The target is a putative quinol monooxygenase from Xanthobacter.

Target sequence: MSAAPLTVIAIITAKEGQEAALRALQEKLVVETRAEDGCLRYELNQSLDDGRILIFVEIWETEEKWRAHIDGGALANFAAAGGRELIAERVIHRMALVA

Starting minibinder sequence: SPETPAERAQRRALRDQVLRLRKKYRDDERAIEQLDALLYRVDNSPASALNEIEDAIYETLAEIIQRLRRRAGGGGGEDDQ

The predicted pose of the binder on its target:
């Protein structure tokens, strides 16, 4: 059996006042990313305590499939639409399932 | 000023990404030119420029993908213009 799927947590903080615009572009990113090979889960969550905080919960078949996503057209489209300019802070965690 | 550990990690990640793209698109001479220029920027720019370089990587990737879609739809032939 192959190794467990890769979990990724991406913690994105929107620039103040850009929360809605960023979320709209991220919703399009979700649709495109879910169609990518190896994407098992791709969910966007908005903090109920601080609406600038938008978190992706991702599960990928393998790390290589996640790397292909990083190099792929969905993120290229997000960037071309100006999405990266709406982000104040971004932290990405690749996660090992422990329990 | 010296780079932070986070900035060094970002530089490595961007460098690795450019190298992966260079390998993936190695048969596209224009893509190789663009990616080699980005690799130079990753290796030679201050940490304050890394976000701008990442933006440029994705702009370049979008251009490569669109160019290849046009070639797949229209058939073969290199286009230097």
């Amino acid at each position: 059996m192959s190794a467990a799927p890769l979990t990724v947590i991406a913690i994105i903080t929107a620039k103040e006042g850009q929360e809605a615009a960023l979320r709209a572009l991220q919703e399009k990113l979700v649709v495109e990313t879910r169609a990518e090979d190896g994407c098992l889960r791709y969910e966007l969550n908005q903090s109920l305590d601080d609406g600038r905080i938008l978190i992706f919960v991702e599960i990928w078949e393998t790390e290589e499939k996640w790397r292909a996503h990083i190099d792929g057209g969905a993120l290229a489209n997000f960037a071309a639409a100006g999405g990266r300019e709406l982000i104040a802070e971004r932290v990405i965690h690749r996660m090992a399932l422990v329990a | 000023s010296p780079e932070t550990p986070a900035e060094r990690a970002q530089r490595r990640a961007l460098r690795d990404q450019v190298l992966r793209l260079r390998k993936k698109y190695r048969d596209d001479e224009r893509a190789i030119e663009q990616l080699d220029a980005l690799l130079y920027r990753v290796d030679n720019s201050p940490a304050s420029a890394l976000n701008e370089i990442e933006d440029a990587i994705y702009e370049t990737l979008a251009e490569i993908i669109q160019r290849l879609r046009r070639r797949a739809g229209g058939g073969g032939g290199e286009d230097d213009q």

All structures and binding effects described here, however plausible, were computed rather than measured.

The first design carried E54Q/Y58M/L61H/I65Y, all in the binder's third helix. E54 had formed salt bridges with target R84 and R90. Y58 had hydrogen-bonded to the backbone of target I70 and rested against L75, A76, A79 and R84. L61 had lain against target D71, G72 and A76, while I65 only grazed G73. Predicted binding was greatly diminished. No reliable binding arrangement emerged, so the loss could not be traced to one change, and the starting sequence was kept.

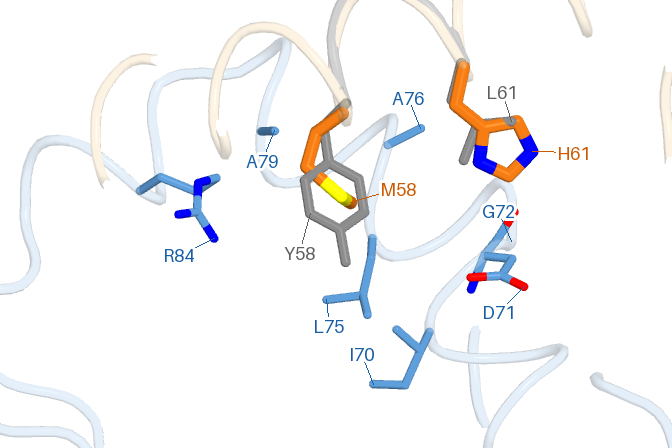
Y58M/L61H overlaid on the earlier pose near target I70, D71, A76 and R84, with old side chains gray, new ones orange and target residues blue. Each close-up shows one of several predicted models, with close polar atoms joined by dashes; the text counts only contacts that most of the models share.

Q17T/R20Q altered the first helix, where Q17 had hydrogen-bonded to the backbone of target I70, and R20 had paired with target D71 despite lying near the positive R67. The predicted effect was much weaker binding, with no dependable placement on the target. Threonine may have been too short to reach the backbone, and glutamine had no charge to offer D71.

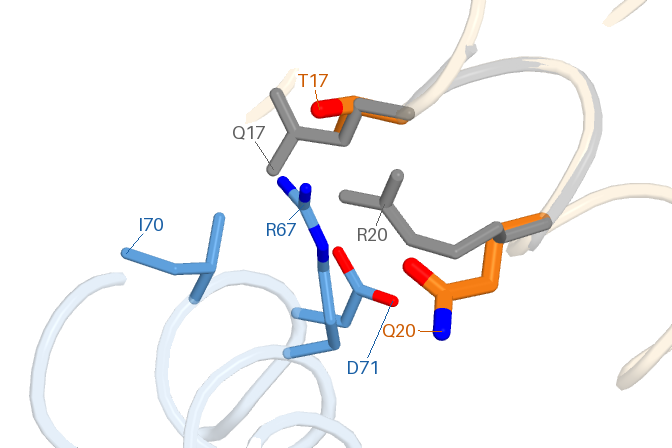
Q17T/R20Q overlaid on the earlier pose beside target R67, I70 and D71.

R20I/D55N/Y58F/L61R replaced the binder's salt-bridge partners for target D71 (R20) and R84 (D55), along with the closely packed Y58 and L61. The model suggested that this severely hindered recognition, and it could not settle on a complex. Lost charges, the missing tyrosine hydroxyl or an arginine in a leucine's place could each have contributed.

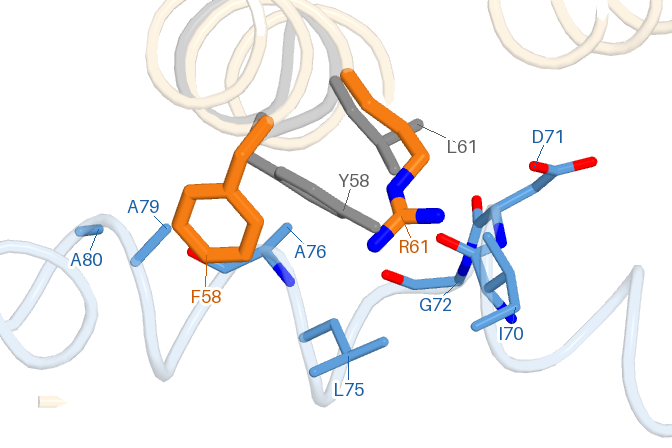
Y58F/L61R overlaid on the earlier pose near target I70, D71, L75 and A76.

R20H/Y58T changed the arginine paired with target D71 and the tyrosine lying across target L75, A76 and A79. So edited, the binder was expected to bind far less strongly, and its position became uncertain. Histidine is mostly uncharged at neutral pH, and threonine probably could not cover the surface that the ring had.

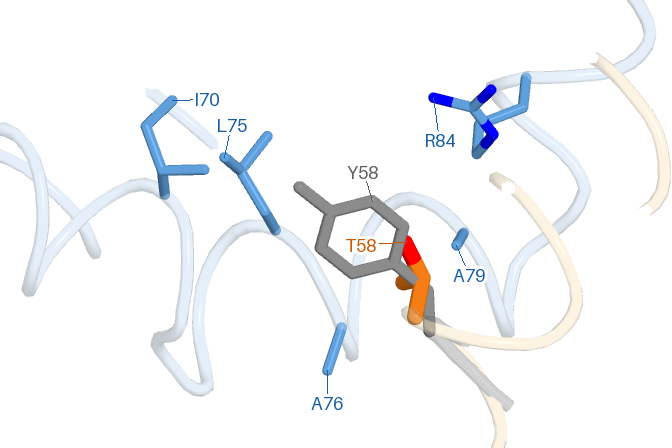
Y58T overlaid on the earlier pose among target I70, L75, A76, A79 and R84.

Next came L21F/E54M. In the first helix, L21 had leaned on target D71, and in the third, E54 had engaged target R84 and R90. Computed binding dropped sharply, leaving no trustworthy contacts to inspect. Methionine could not form salt bridges, although crowding by the larger phenylalanine was also possible.

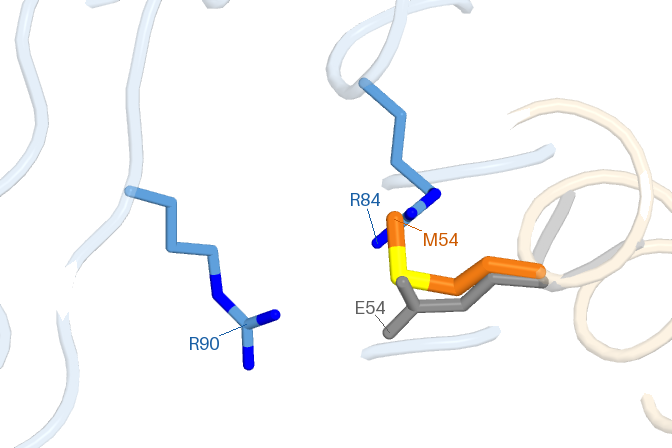
E54M overlaid on the earlier pose beside target R84 and R90.

A56V/Y58N combined a change at A56, which had no lasting target contact, with another at the tyrosine bonded to target I70. The predicted effect was a large loss of binding, with no clear docking arrangement. Asparagine can form hydrogen bonds, but it probably lacked tyrosine's reach and broad packing face. Valine, less suited to helices than alanine, may have added a cost.

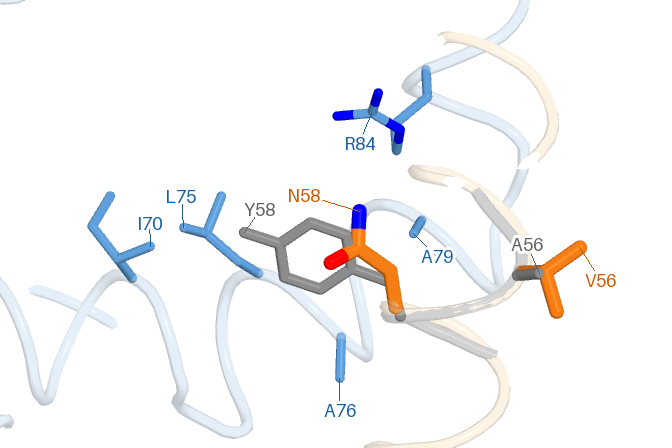
A56V/Y58N overlaid on the earlier pose near target I70, L75, A76, A79 and R84.

R20A/D55E touched the binder's salt bridges to target D71 and R84, respectively. Target engagement was modelled as far below that of the best design so far, and no convincing complex formed. Since D55E preserved the charge, removing the arginine seemed the likelier cause, though a longer acid could also have fitted poorly.

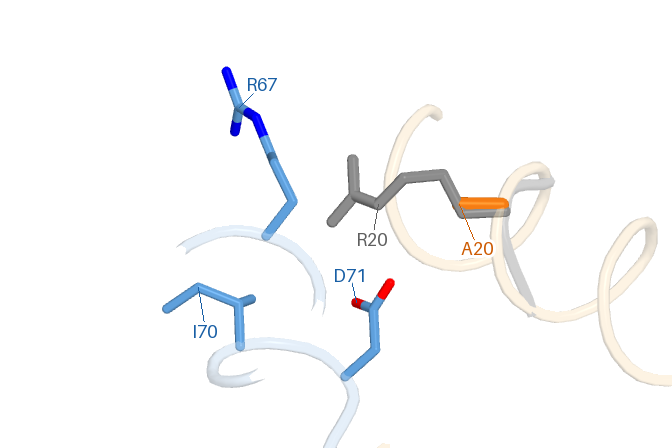
R20A overlaid on the earlier pose beside target R67, I70 and D71.

E54P/Y58F replaced the glutamate facing target R84 and R90 and the tyrosine bonded to target I70. The model suggested badly impaired recognition and gave no reliable placement. Besides removing the charge, proline may have distorted the third helix, so this said little about phenylalanine itself.

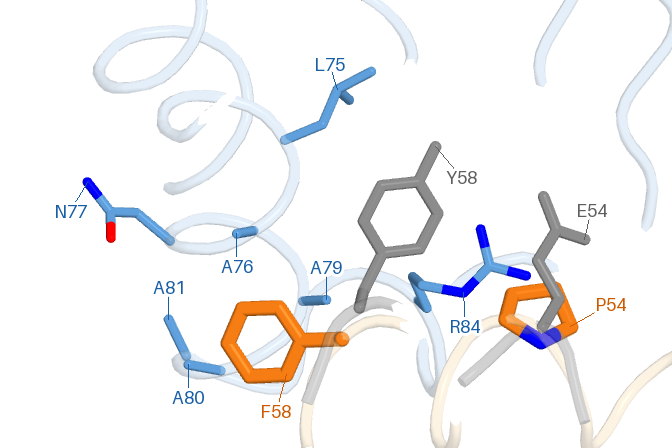
E54P/Y58F overlaid on the earlier pose near target L75, A76, A79 and R84.

Q17R/Y58F changed the binder residues that had hydrogen-bonded to the backbone of target I70. This design was expected to bind much less strongly, and its arrangement was uncertain. Phenylalanine kept the ring but not the hydroxyl, which hinted that packing alone was insufficient. However, the bulkier, charged R17 could equally have been responsible.

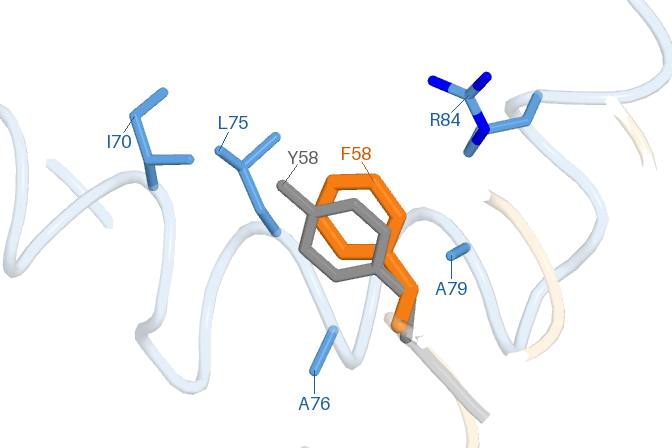
Y58F with target I70, L75, A76, A79 and R84.

E54Q/Y58M revisited part of the first design, replacing the partner of target R84 and R90 and the ring over target L75, A76 and A79. Predicted binding was again greatly diminished, without a credible complex. This pair was therefore enough to cause the loss without L61H/I65Y, perhaps because glutamine lacked the charge and methionine the ring and hydroxyl.

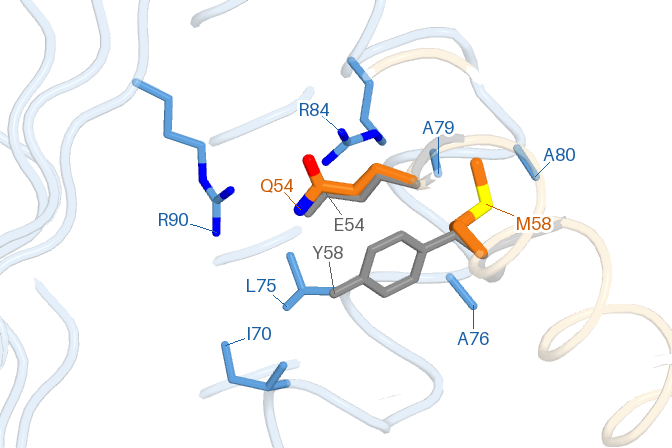
E54Q/Y58M overlaid on the earlier pose near target I70, L75, R84 and R90.

Y58M/L61T altered neighbors one helical turn apart that had together covered the target from I70 to A79. The computed effect was far weaker binding, and the model found no settled position. Shrinking both side chains plausibly left this patch poorly filled. The starting sequence remained the best design so far.

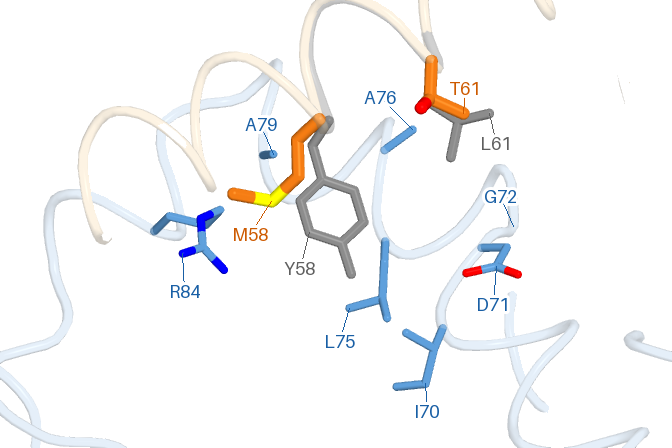
Y58M/L61T overlaid on the earlier pose near target I70, D71, G72 and A76.

E29K/R69Q changed residues in the binder's second and third helices, neither of which had touched the target consistently. Predicted engagement improved, and both changes were carried forward. The new side chains made no lasting target contacts either, so the interface did not explain the gain.

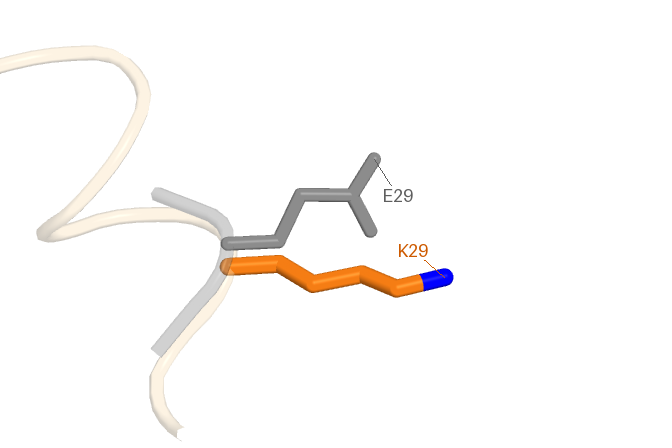
E29K, with no target residue close enough to be drawn.

A49E/I65R followed in the third helix. A49 had made no persistent contact, and I65 had only brushed target G72 and G73. The model suggested enhanced recognition, making this the best design so far. R65 packed against target G73 and E49 stayed out of contact, while a hydrogen bond that binder Q17 had made to target D71 in the preceding design disappeared. Arginine's long chain may have reached the exposed glycine better, though its effect was not separated from that of A49E.

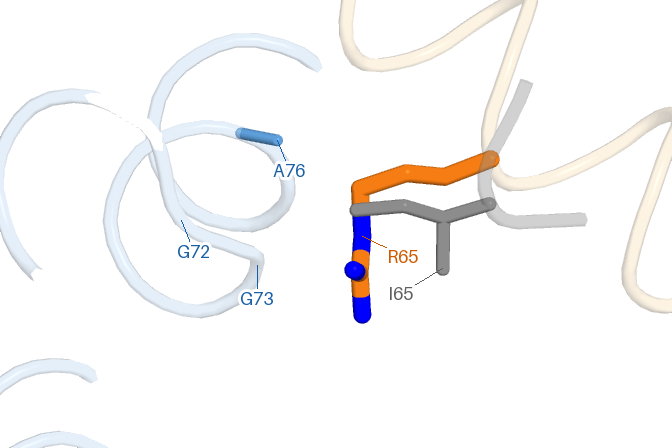
I65R beside target G72, G73 and A76.

R12E/R30K/E33R/E59L was added next. The first three positions, in the first and second helices, had no regular target contacts, whereas E59 in the third sat near the like-charged target E85. The binder was expected to bind more strongly, and all four changes were kept. L59 rested on target A79, binder D55 now also packed against target R84, and the other new residues remained out of contact. Trading repulsion for a nonpolar contact was a plausible reason, but E59L was never tested alone.

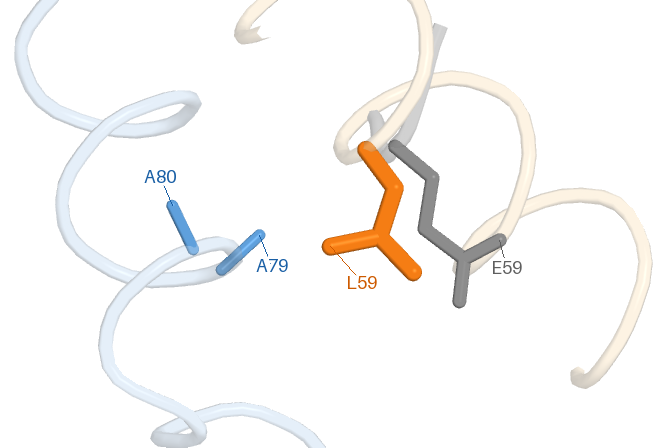
E59L beside target A79 and A80.

L59K/R65N replaced the leucine on target A79 and the arginine on target G73. Predicted binding was diminished, so neither change was kept. K59 still touched A79 and gained a salt bridge to target E85, and binder Q17 recovered its hydrogen bond to target D71, but N65 only skimmed target G73 and A76. Looser packing at binder position 65 may have outweighed those gains, since an exposed salt bridge competes with water and often adds little.

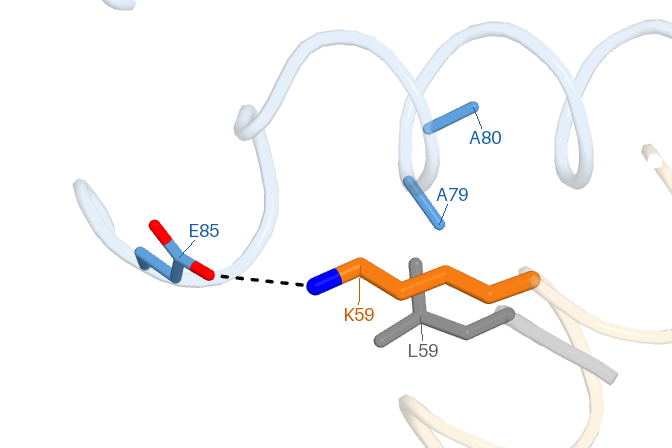
L59K beside target A79, A80 and E85.

Q17R/D55K/A56V/Q81I was made on the same parent. Q17 had bonded to the backbone of target I70, and D55 had paired with target R84 while lying near E85. Binder A56 and the terminal Q81 had no stable contacts. The predicted effect was much weaker binding, with no reliable complex, and the changes were discarded. D55K probably turned attraction to R84 into repulsion, although Q17R and A56V had also appeared in earlier predicted losses.

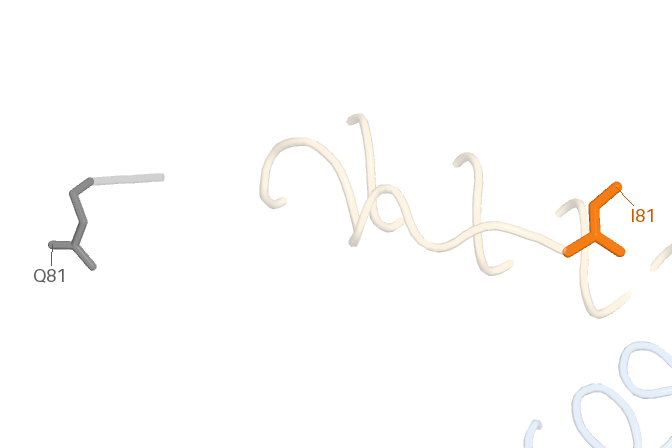
Q81I overlaid on the earlier pose, with no target residue close enough to be drawn.

The best design overall carried R12E/E29K/R30K/E33R/A49E/E59L/I65R/R69Q. It was predicted to bind far better than the start, through a confidently modelled interface.

Final sequence: SPETPAERAQREALRDQVLRLRKKYRDDKKAIRQLDALLYRVDNSPASELNEIEDAIYLTLAEIRQRLQRRAGGGGGEDDQ

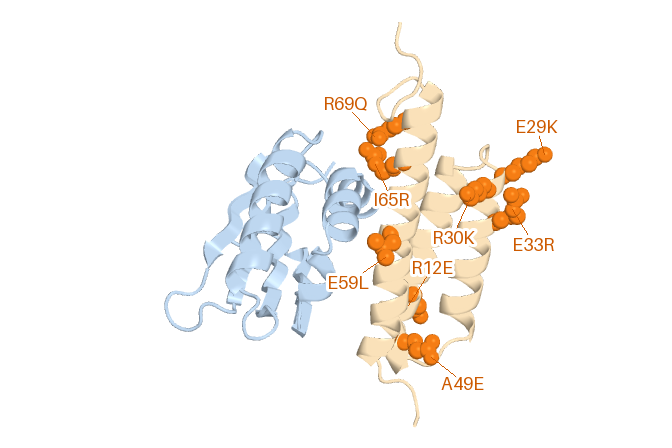
The whole final complex, with the target pale blue, the binder pale orange and side chains that differ from the start as orange spheres.

The predictions favored a binder that covers the target's small and nonpolar residues from G73 to A79 and matches the charges on either side. In the third helix, that meant tyrosine at 58, with a ring for target L75, A79 and R84 and a hydroxyl for the I70 backbone. It also meant leucine at 61 against target D71 and A76, alanine at 62 against A76, and acids at 54 and 55 for target R84, with E54 also reaching R90. In the first helix, they favored glutamine at 17 for the target's I70 backbone, and arginine at 20 and leucine at 21 for its D71.

The gains came from outside this core, in designs that included a nonpolar leucine at 59 on target A79 and a long arginine at 65 on target G73, along with changes that the contacts did not explain. The predictions argued against replacing Y58, removing the charges at 20 or 54, reversing that at 55, or giving up packing for an extra salt bridge. Because every change was tested alongside others, these preferences remain inferences about the individual positions.